Client: How does a small protein grip a helical surface where methionines, alanines and a leucine lie among charged side chains? My target is a helix-turn-helix domain-containing protein from Hyphomicrobiales.

Target sequence: MTERLKTIGERAKAVRIHLKKSQQEIADLLGLSVRAWQKMERDEGVPSGETLLLFSTVDINPGWVLTGIGEMFAVPAKAPMVQIDAELMERLHDRVAAAFRDLGQTPPTRRITREAANLYNDLRKAVSDVADTEMVEAAMPMLMLEFKRRIERARDEPGAGKRSA

Starting 90-residue minibinder: SRRERIERKLAELKRLASRRSYSRSQVKEIKRRMGEIIEELSDSDDDDDDDDELLEGLRALKKIIDNNDGDPSRQSAAISLLSALLSIYL

Predicted structure:
């Protein structure tokens, strides 16, 4: 364990440096006076819960700022991307393979995997929680319809279906 | 043509589903429009695979909206999903 970033002020400064902002700029961004920000960086008192929550508006974990525990960033992709729904990925892989088969194509397995991963990402954009099986089931037919239309269009153009190593 | 009429109805449905929030009357109108499109797709004697997938998706979304009159947040999520999918389809 390093001794750096031991205090709220040190962690607040680390946020500002990471965001590449001056003290005035980060204060403006968070809706604080520059004086209030400077006091926080100097560890002059403990910031209020309301002040700490302003860090979430710039994707910073307020709990980390307060305690040093956890990760500095509350990037939305971090939490959901830590866990891949393996059953959903398998289902998408099978559906992509079936769509290519229906069009008489035999792409390499790596392309099927890439397309399934792309659809997984599209599904995550459309459904806020992919553990919500009802919403996923509702989205799947139209998502696959668009996918099939896309590979049909690619087949009908010069160079469609070309395989490369 | 029939396809063009269905696509115009889907475009209008997308417009209705693209708001930030929905009153009860707006949700009711969205449901009504979805029901009309579902009926048109269901009445076809055609075995068109594209119509089958569109119908399946619309039915599933309408079921979620119908079953959640007491949960405006969940209805809004389903309507937002509808809007996103129609943006892809259209």
């Amino acid at each position: 364990m390093t001794e750096r970033l031991k205090t709220i002020g040190e962690r607040a400064k680390a946020v500002r440096i990471h965001l590449k902002k001056s003290q005035q700029e980060i204060a403006d961004l968070l809706g604080l006076s520059v004086r209030a920000w400077q006091k926080m960086e100097r560890d002059e008192g403990v910031p209020s819960g309301e002040t700490l929550l302003l860090f979430s508006t710039v994707d910073i974990n307020p709990g980390w700022v307060l305690t040093g525990i956890g990760e500095m960033f509350a990037v939305p992709a971090k939490a959901p991307m830590v866990q891949i729904d393996a059953e959903l990925m398998e289902r998408l892989h099978d559906r992509v393979a079936a769509a290519f088969r229906d069009l008489g194509q035999t792409p390499p397995t790596r392309r099927i995997t890439r397309e399934a991963a792309n659809l997984y990402n599209d599904l995550r954009k459309a459904v806020s929680d992919v553990a919500d099986t009802e919403m996923v089931e509702a989205a799947m037919p139209m998502l696959m319809l668009e996918f099939k239309r896309r590979i049909e269009r690619a087949r009908d153009e010069p160079g469609a279906g070309k395989r490369s190593a | 043509s029939r396809r063009e009429r269905i696509e115009r109805k889907l475009a209008e449905l997308k417009r209705l589903a693209s708001r930030r929030s929905y009153s009860r009357s707006q949700v009711k109108e969205i449901k009504r429009r979805m029901g009309e499109i579902i009926e048109e797709l269901s009445d076809s004697d055609d075995d068109d695979d594209d119509d089958d997938e569109l119908l399946e998706g619309l039915r599933a979304l309408k079921k979620i909206i119908d079953n959640n009159d007491g949960d405006p947040s969940r209805q809004s999520a389903a309507i937002s999903l509808l809007s996103a999918l129609l943006s892809i389809y259209l």

Consultant: It has to cover the greasy groups without cutting charges off from water or a partner. All structures and binding effects here are computed, not measured. Each variant is built on, and compared with, the best design so far.

Client: Take the binder mutation R74→Q, in helix 4.

Consultant: R74 forms salt bridges with target D132 and E134 and lies against target M135. The mutation is predicted to weaken binding greatly. Glutamine keeps only a hydrogen bond to D132, so this acidic patch probably needs a long, positive partner.

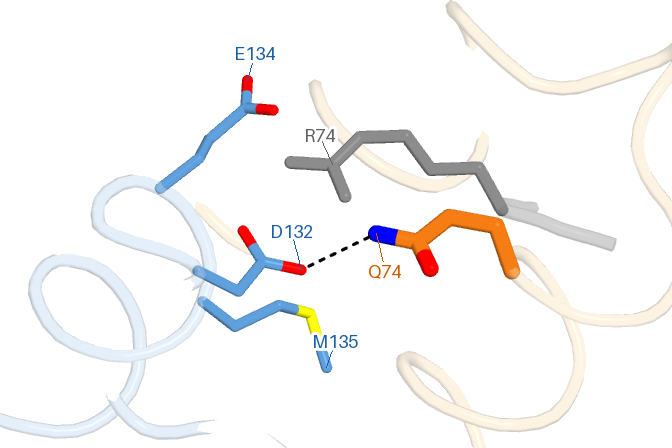
R74→Q beside target D132, E134 and M135, with the old side chain gray, the new one orange and target residues blue. Dashes in these pictures mark polar contacts in a single prediction; the text counts only contacts that most of the models share.

Client: What about L61→S, in helix 3?

Consultant: L61 rests on target A138. Predicted affinity rises, and this becomes the best design so far. Serine only grazes A138, while binder E53 and E56 gain salt bridges to target R95. Some nonpolar contacts go, and binder D49 nears the like-charged target D102. The smaller side chain may let the helix settle differently.

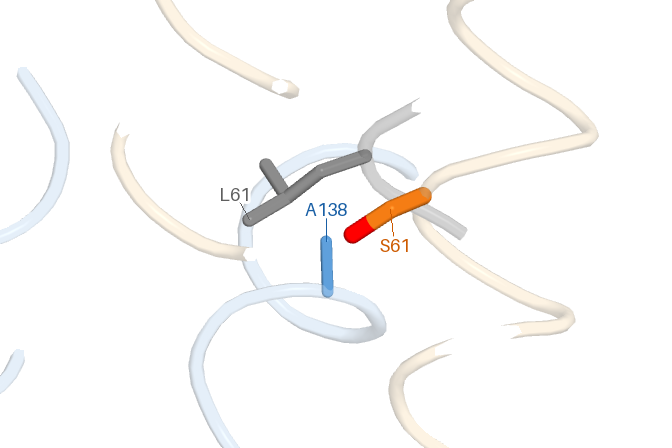
L61→S beside target A138.

Client: And I64→S + L81→E + L85→F?

Consultant: I64 covers target E134 and M135, L81 covers A138 and A139, and L85 covers M142. The variant ranks far worse. No reliable bound arrangement emerges, so there are no new contacts to read. Putting a charge on a greasy surface could be costly, but any of these mutations may be responsible.

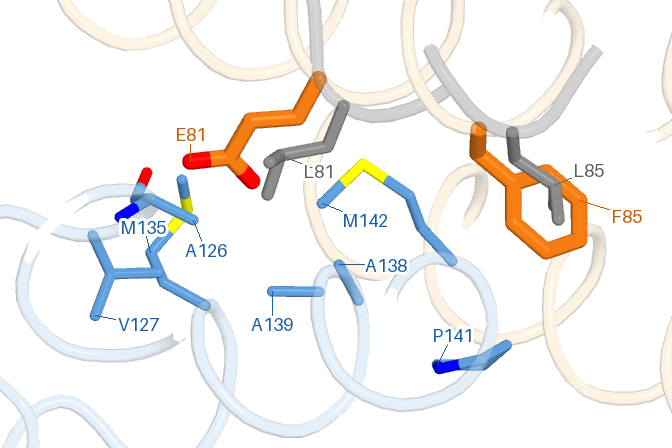
L81→E and L85→F laid onto the earlier pose, with target A126, V127, M135, A138, A139, P141 and M142.

Client: How does A78→Q + L81→M + Y89→H fare?

Consultant: A78 brushes target M135, L81 sits over A138 and A139, and Y89 leans on L145. The result is a large predicted loss. Q78 meets M135, M81 spreads to target A126, V127 and M135, and H89 hydrogen-bonds to target R149. Yet the salt bridges to R95 vanish, suggesting that the added contacts come at the expense of the fit elsewhere.

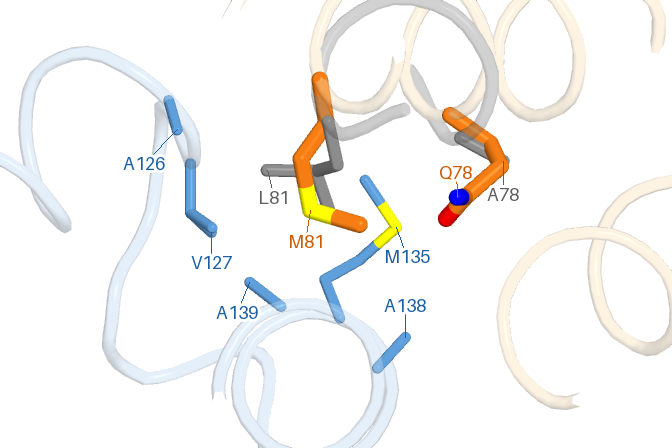
L81→M and A78→Q, with the old binder laid onto the new pose, near target A126, V127, M135, A138 and A139.

Client: What does E53→Q do?

Consultant: E53 pairs with target R95 and lies against P141. Predicted affinity is about unchanged. Glutamine loses the salt bridge but keeps the P141 contact, so the charge itself seems dispensable.

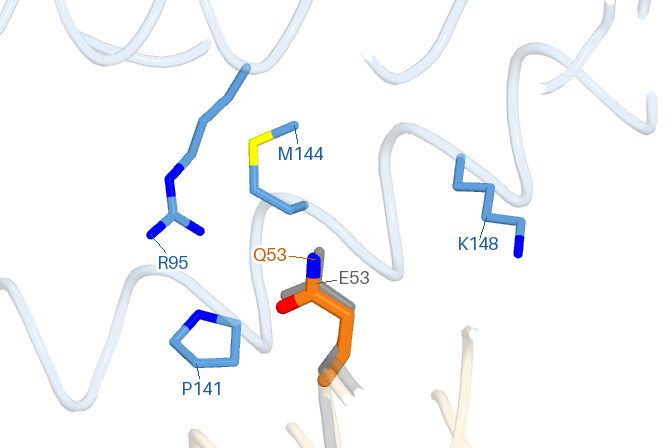
E53→Q among target R95, P141, M144 and K148.

Client: And E53→S?

Consultant: From the same glutamate, with its R95 and P141 contacts, this mutation is predicted to diminish binding sharply. Serine touches target P141 and L145, but binder E56 also loses R95, and binder A60 leaves target E137. Since glutamine is tolerated, side-chain length may be what keeps this helix in place.

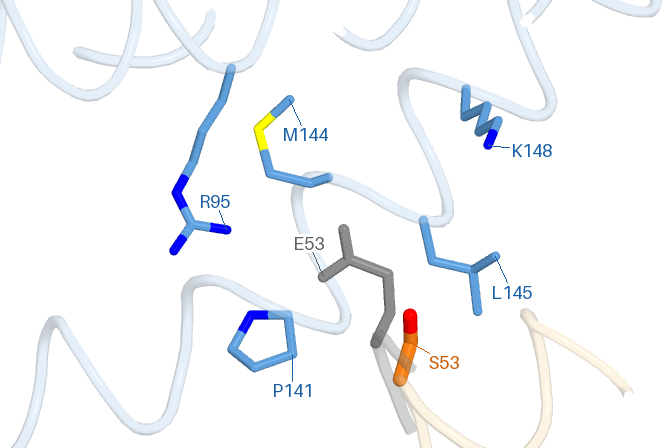
E53→S among target R95, P141, M144, L145 and K148.

Client: Suppose we combine E53→L + L81→A + I88→L.

Consultant: E53 meets target R95 and P141, and L81 meets A138 and A139. I88 contacts M142, L145 and E146, with a backbone hydrogen bond to R149. The variant ranks about level and is not kept. The binder shifts: L53 lies on P141 and L145, A81 makes only glancing contacts, and L88 moves to target D122. New salt bridges, from binder E7 to target R149 and binder D50 to target K148, may offset the losses.

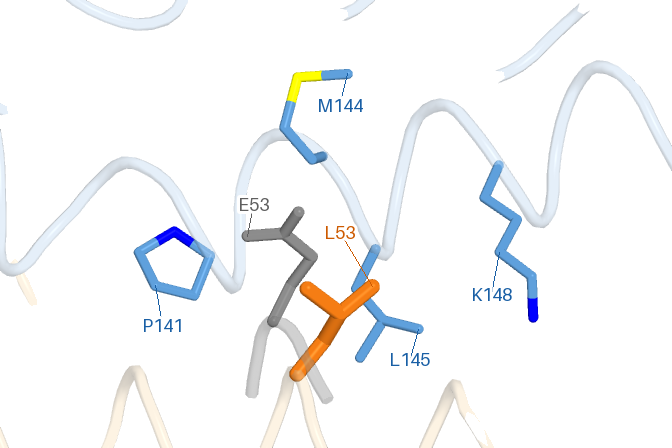
E53→L, with the old binder laid onto the new pose, near target P141, M144, L145 and K148.

Client: What of D49→K + A78→L + A84→V?

Consultant: D49 sits near target D102, A78 skims M135, and A84 touches M142. Predicted affinity falls steeply. L78 and V84 contact those same methionines, while K49 just reaches target K148, another like charge. Binder A60 and I64 lose target A138 and M135 respectively, so the extra bulk may prop the surfaces apart.

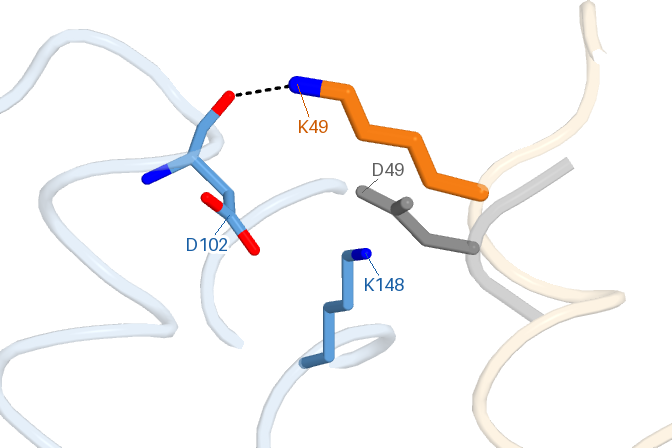
D49→K near target D102 and K148.

Client: Does R33→Q, in helix 2, matter?

Consultant: R33 has no consistent contact with the target. Predicted binding stays much the same. Glutamine finds no partner either, as expected away from the interface.

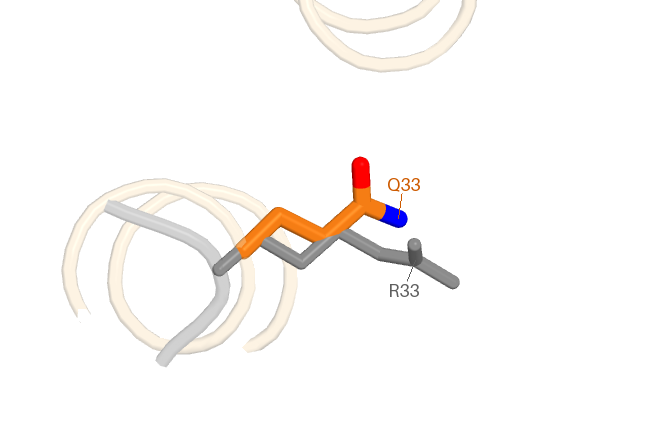
R33→Q, with no target residue close enough to draw.

Client: How about E53→G + E56→D + K63→R?

Consultant: Both glutamates pair with target R95 and touch P141, E56 also lies near target E137, and K63 grazes E134. The combination is predicted to weaken binding. G53 hardly meets the target, D56 keeps P141, and R63 has no lasting contact. Neither shortened residue pairs with R95, which again suggests that reach matters, though no single mutation can be blamed.

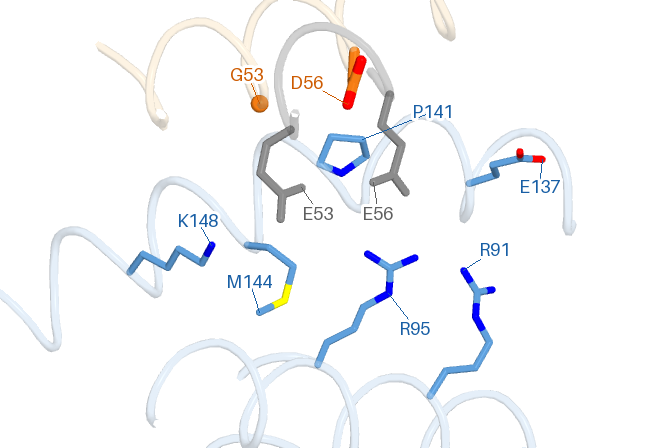
E53→G and E56→D among target R91, R95, E137, P141, M144 and K148.

Client: And D49→S + A84→G + I88→A?

Consultant: D49 faces the like charge of target D102, A84 touches M142, and I88 contacts M142, L145, E146 and R149. This is a predicted gain, and it becomes the best design so far. S49 hydrogen-bonds to target D102 and K148, G84 only brushes M142, and A88 keeps all but M142. Binder D50 gains a salt bridge to K148, and binder E53 adds target M144 and L145. Less repulsion and less bulk plausibly allow a closer fit, but their shares cannot be separated.

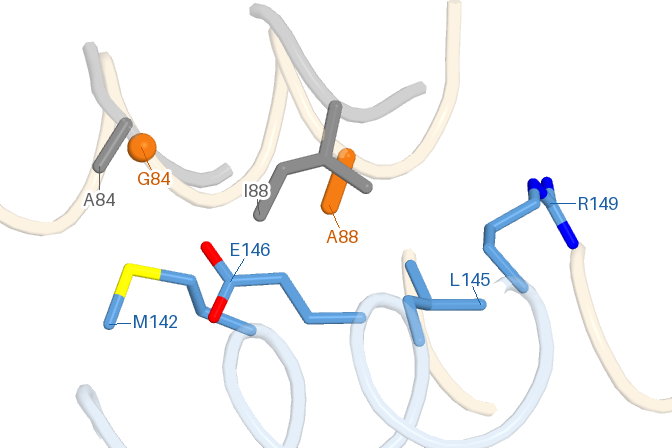
I88→A and A84→G beside target M142, L145, E146 and R149.

Client: What happens with L81→T?

Consultant: L81 now covers target M135, A138 and A139. The variant ranks far worse. Threonine touches M135 and target A126, hydrogen-bonding to the A126 backbone, but the binder shifts. Its S49 loses target D102, and its D50 loses the salt bridges to target K148 and R149. Leucine probably anchors this pose, since the tolerated variant containing alanine also moves and has other mutations that may compensate.

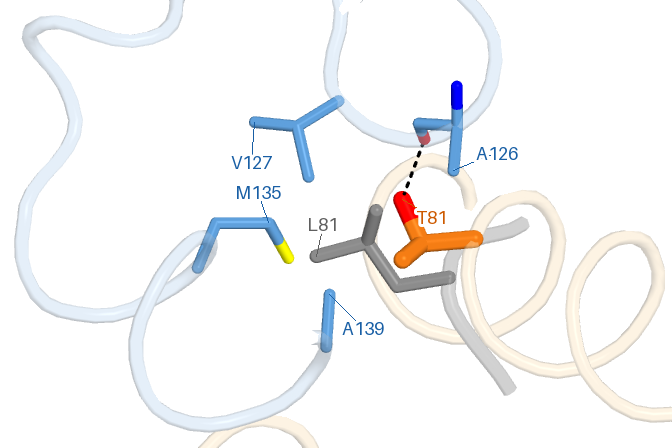
L81→T, with the old binder laid onto the new pose, near target A126, V127, M135 and A139.

Client: What about D43→E?

Consultant: D43, in helix 2, makes no regular contact with the target. The prediction is essentially unmoved. Glutamate keeps the charge and likewise finds no partner.

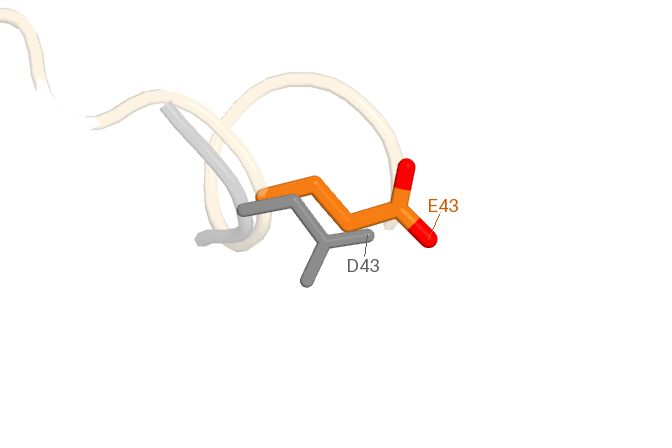
D43→E, with no target residue near enough to show.

Client: And I64→V?

Consultant: I64 lies against target E134 and M135. Predicted affinity holds about steady, so isoleucine stays. Valine keeps both contacts, binder N67 gains a hydrogen bond to E134, and binder E53 loses target M144. A slightly smaller branched side chain seems to suffice.

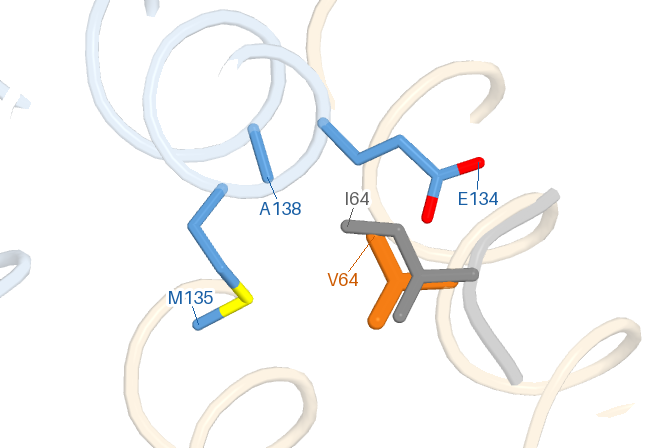
I64→V beside target E134, M135 and A138.

Client: How does E56→I + G57→A + A60→S rank?

Consultant: E56 pairs with target R95 near E137 and P141, G57 skims P141, and A60 rests on E137 and A138. It ranks worse. I56 and A57 both contact P141, S60 keeps only A138, and binder S49 loses its hydrogen bond to target D102. The nonpolar contact apparently does not repay the lost polar ones, including the R95 salt bridge.

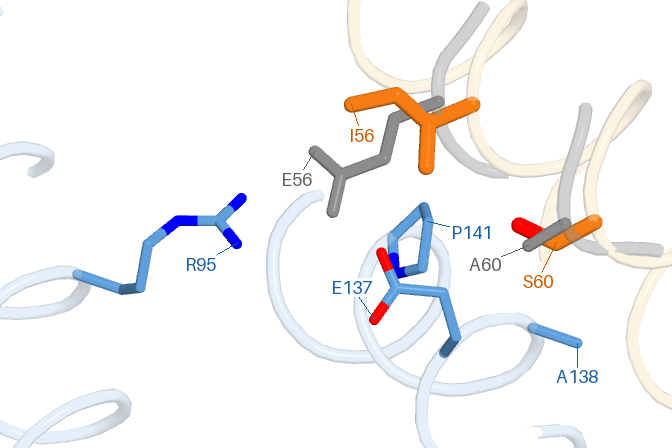
E56→I and A60→S among target R95, E137, A138 and P141.

Client: What about S49→Q + E53→S + R74→K?

Consultant: S49 hydrogen-bonds to target D102 and K148, E53 meets R95, P141, M144 and L145, and R74 engages D132, E134 and M135. Predicted affinity falls. Q49 touches D102 without those hydrogen bonds, and S53 only grazes P141. Lysine keeps arginine's contacts, so positions 49 and 53 are the likelier causes, especially given the earlier result for E53→S alone.

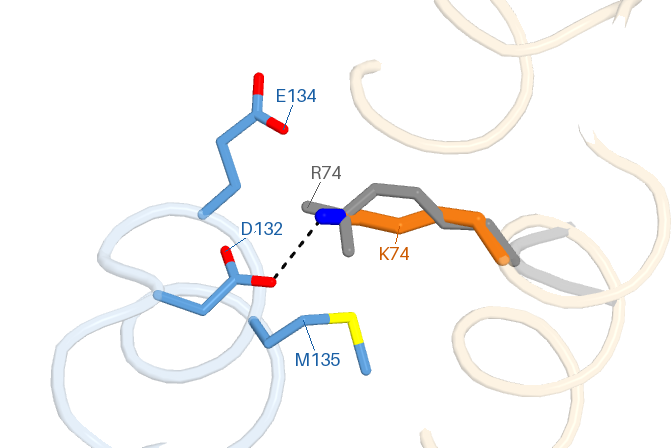
R74→K beside target D132, E134 and M135.

Client: Which design comes out best overall?

Consultant: The one carrying D49→S + L61→S + A84→G + I88→A. Its predicted binding is far better than the starting design's, and its interface is modelled with confidence.

Final sequence: SRRERIERKLAELKRLASRRSYSRSQVKEIKRRMGEIIEELSDSDDDDSDDDELLEGLRASKKIIDNNDGDPSRQSAAISLLSGLLSAYL

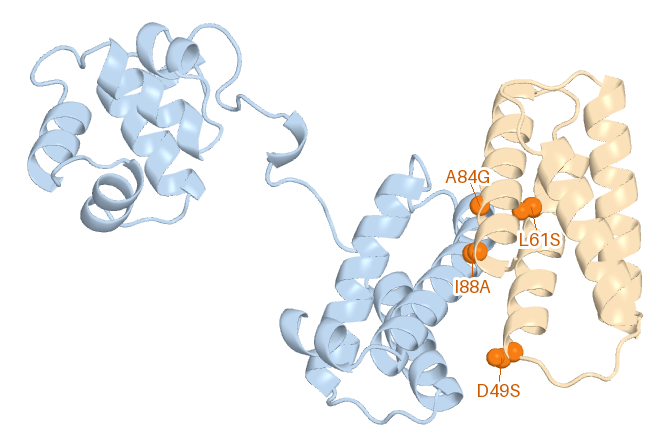
The final complex, with the target pale blue, the binder pale orange and side chains that differ from the start as orange spheres.

Client: So what does this target want from a binder?

Consultant: The predictions favor nonpolar cover for the target's stretch from M135 to L145, through leucine at binder position 81, isoleucine or valine at 64, and the retained A60, L85 and Y89. Around it, they favor a positive side chain at 74 for target D132 and E134, and glutamate or the similarly long glutamine at 53 over target P141. The best design also pairs its E56 with target R95, and its D50 with target K148 and R149. A small residue is favored at 61, and so, as a group, are small ones at 84 and 88 with serine at 49, facing target D102.

They argue against glutamine at 74, very short side chains at 53 and polar ones at 81. Extra bulk at 78 and 84 is also suspect, though that evidence comes only from combined mutations.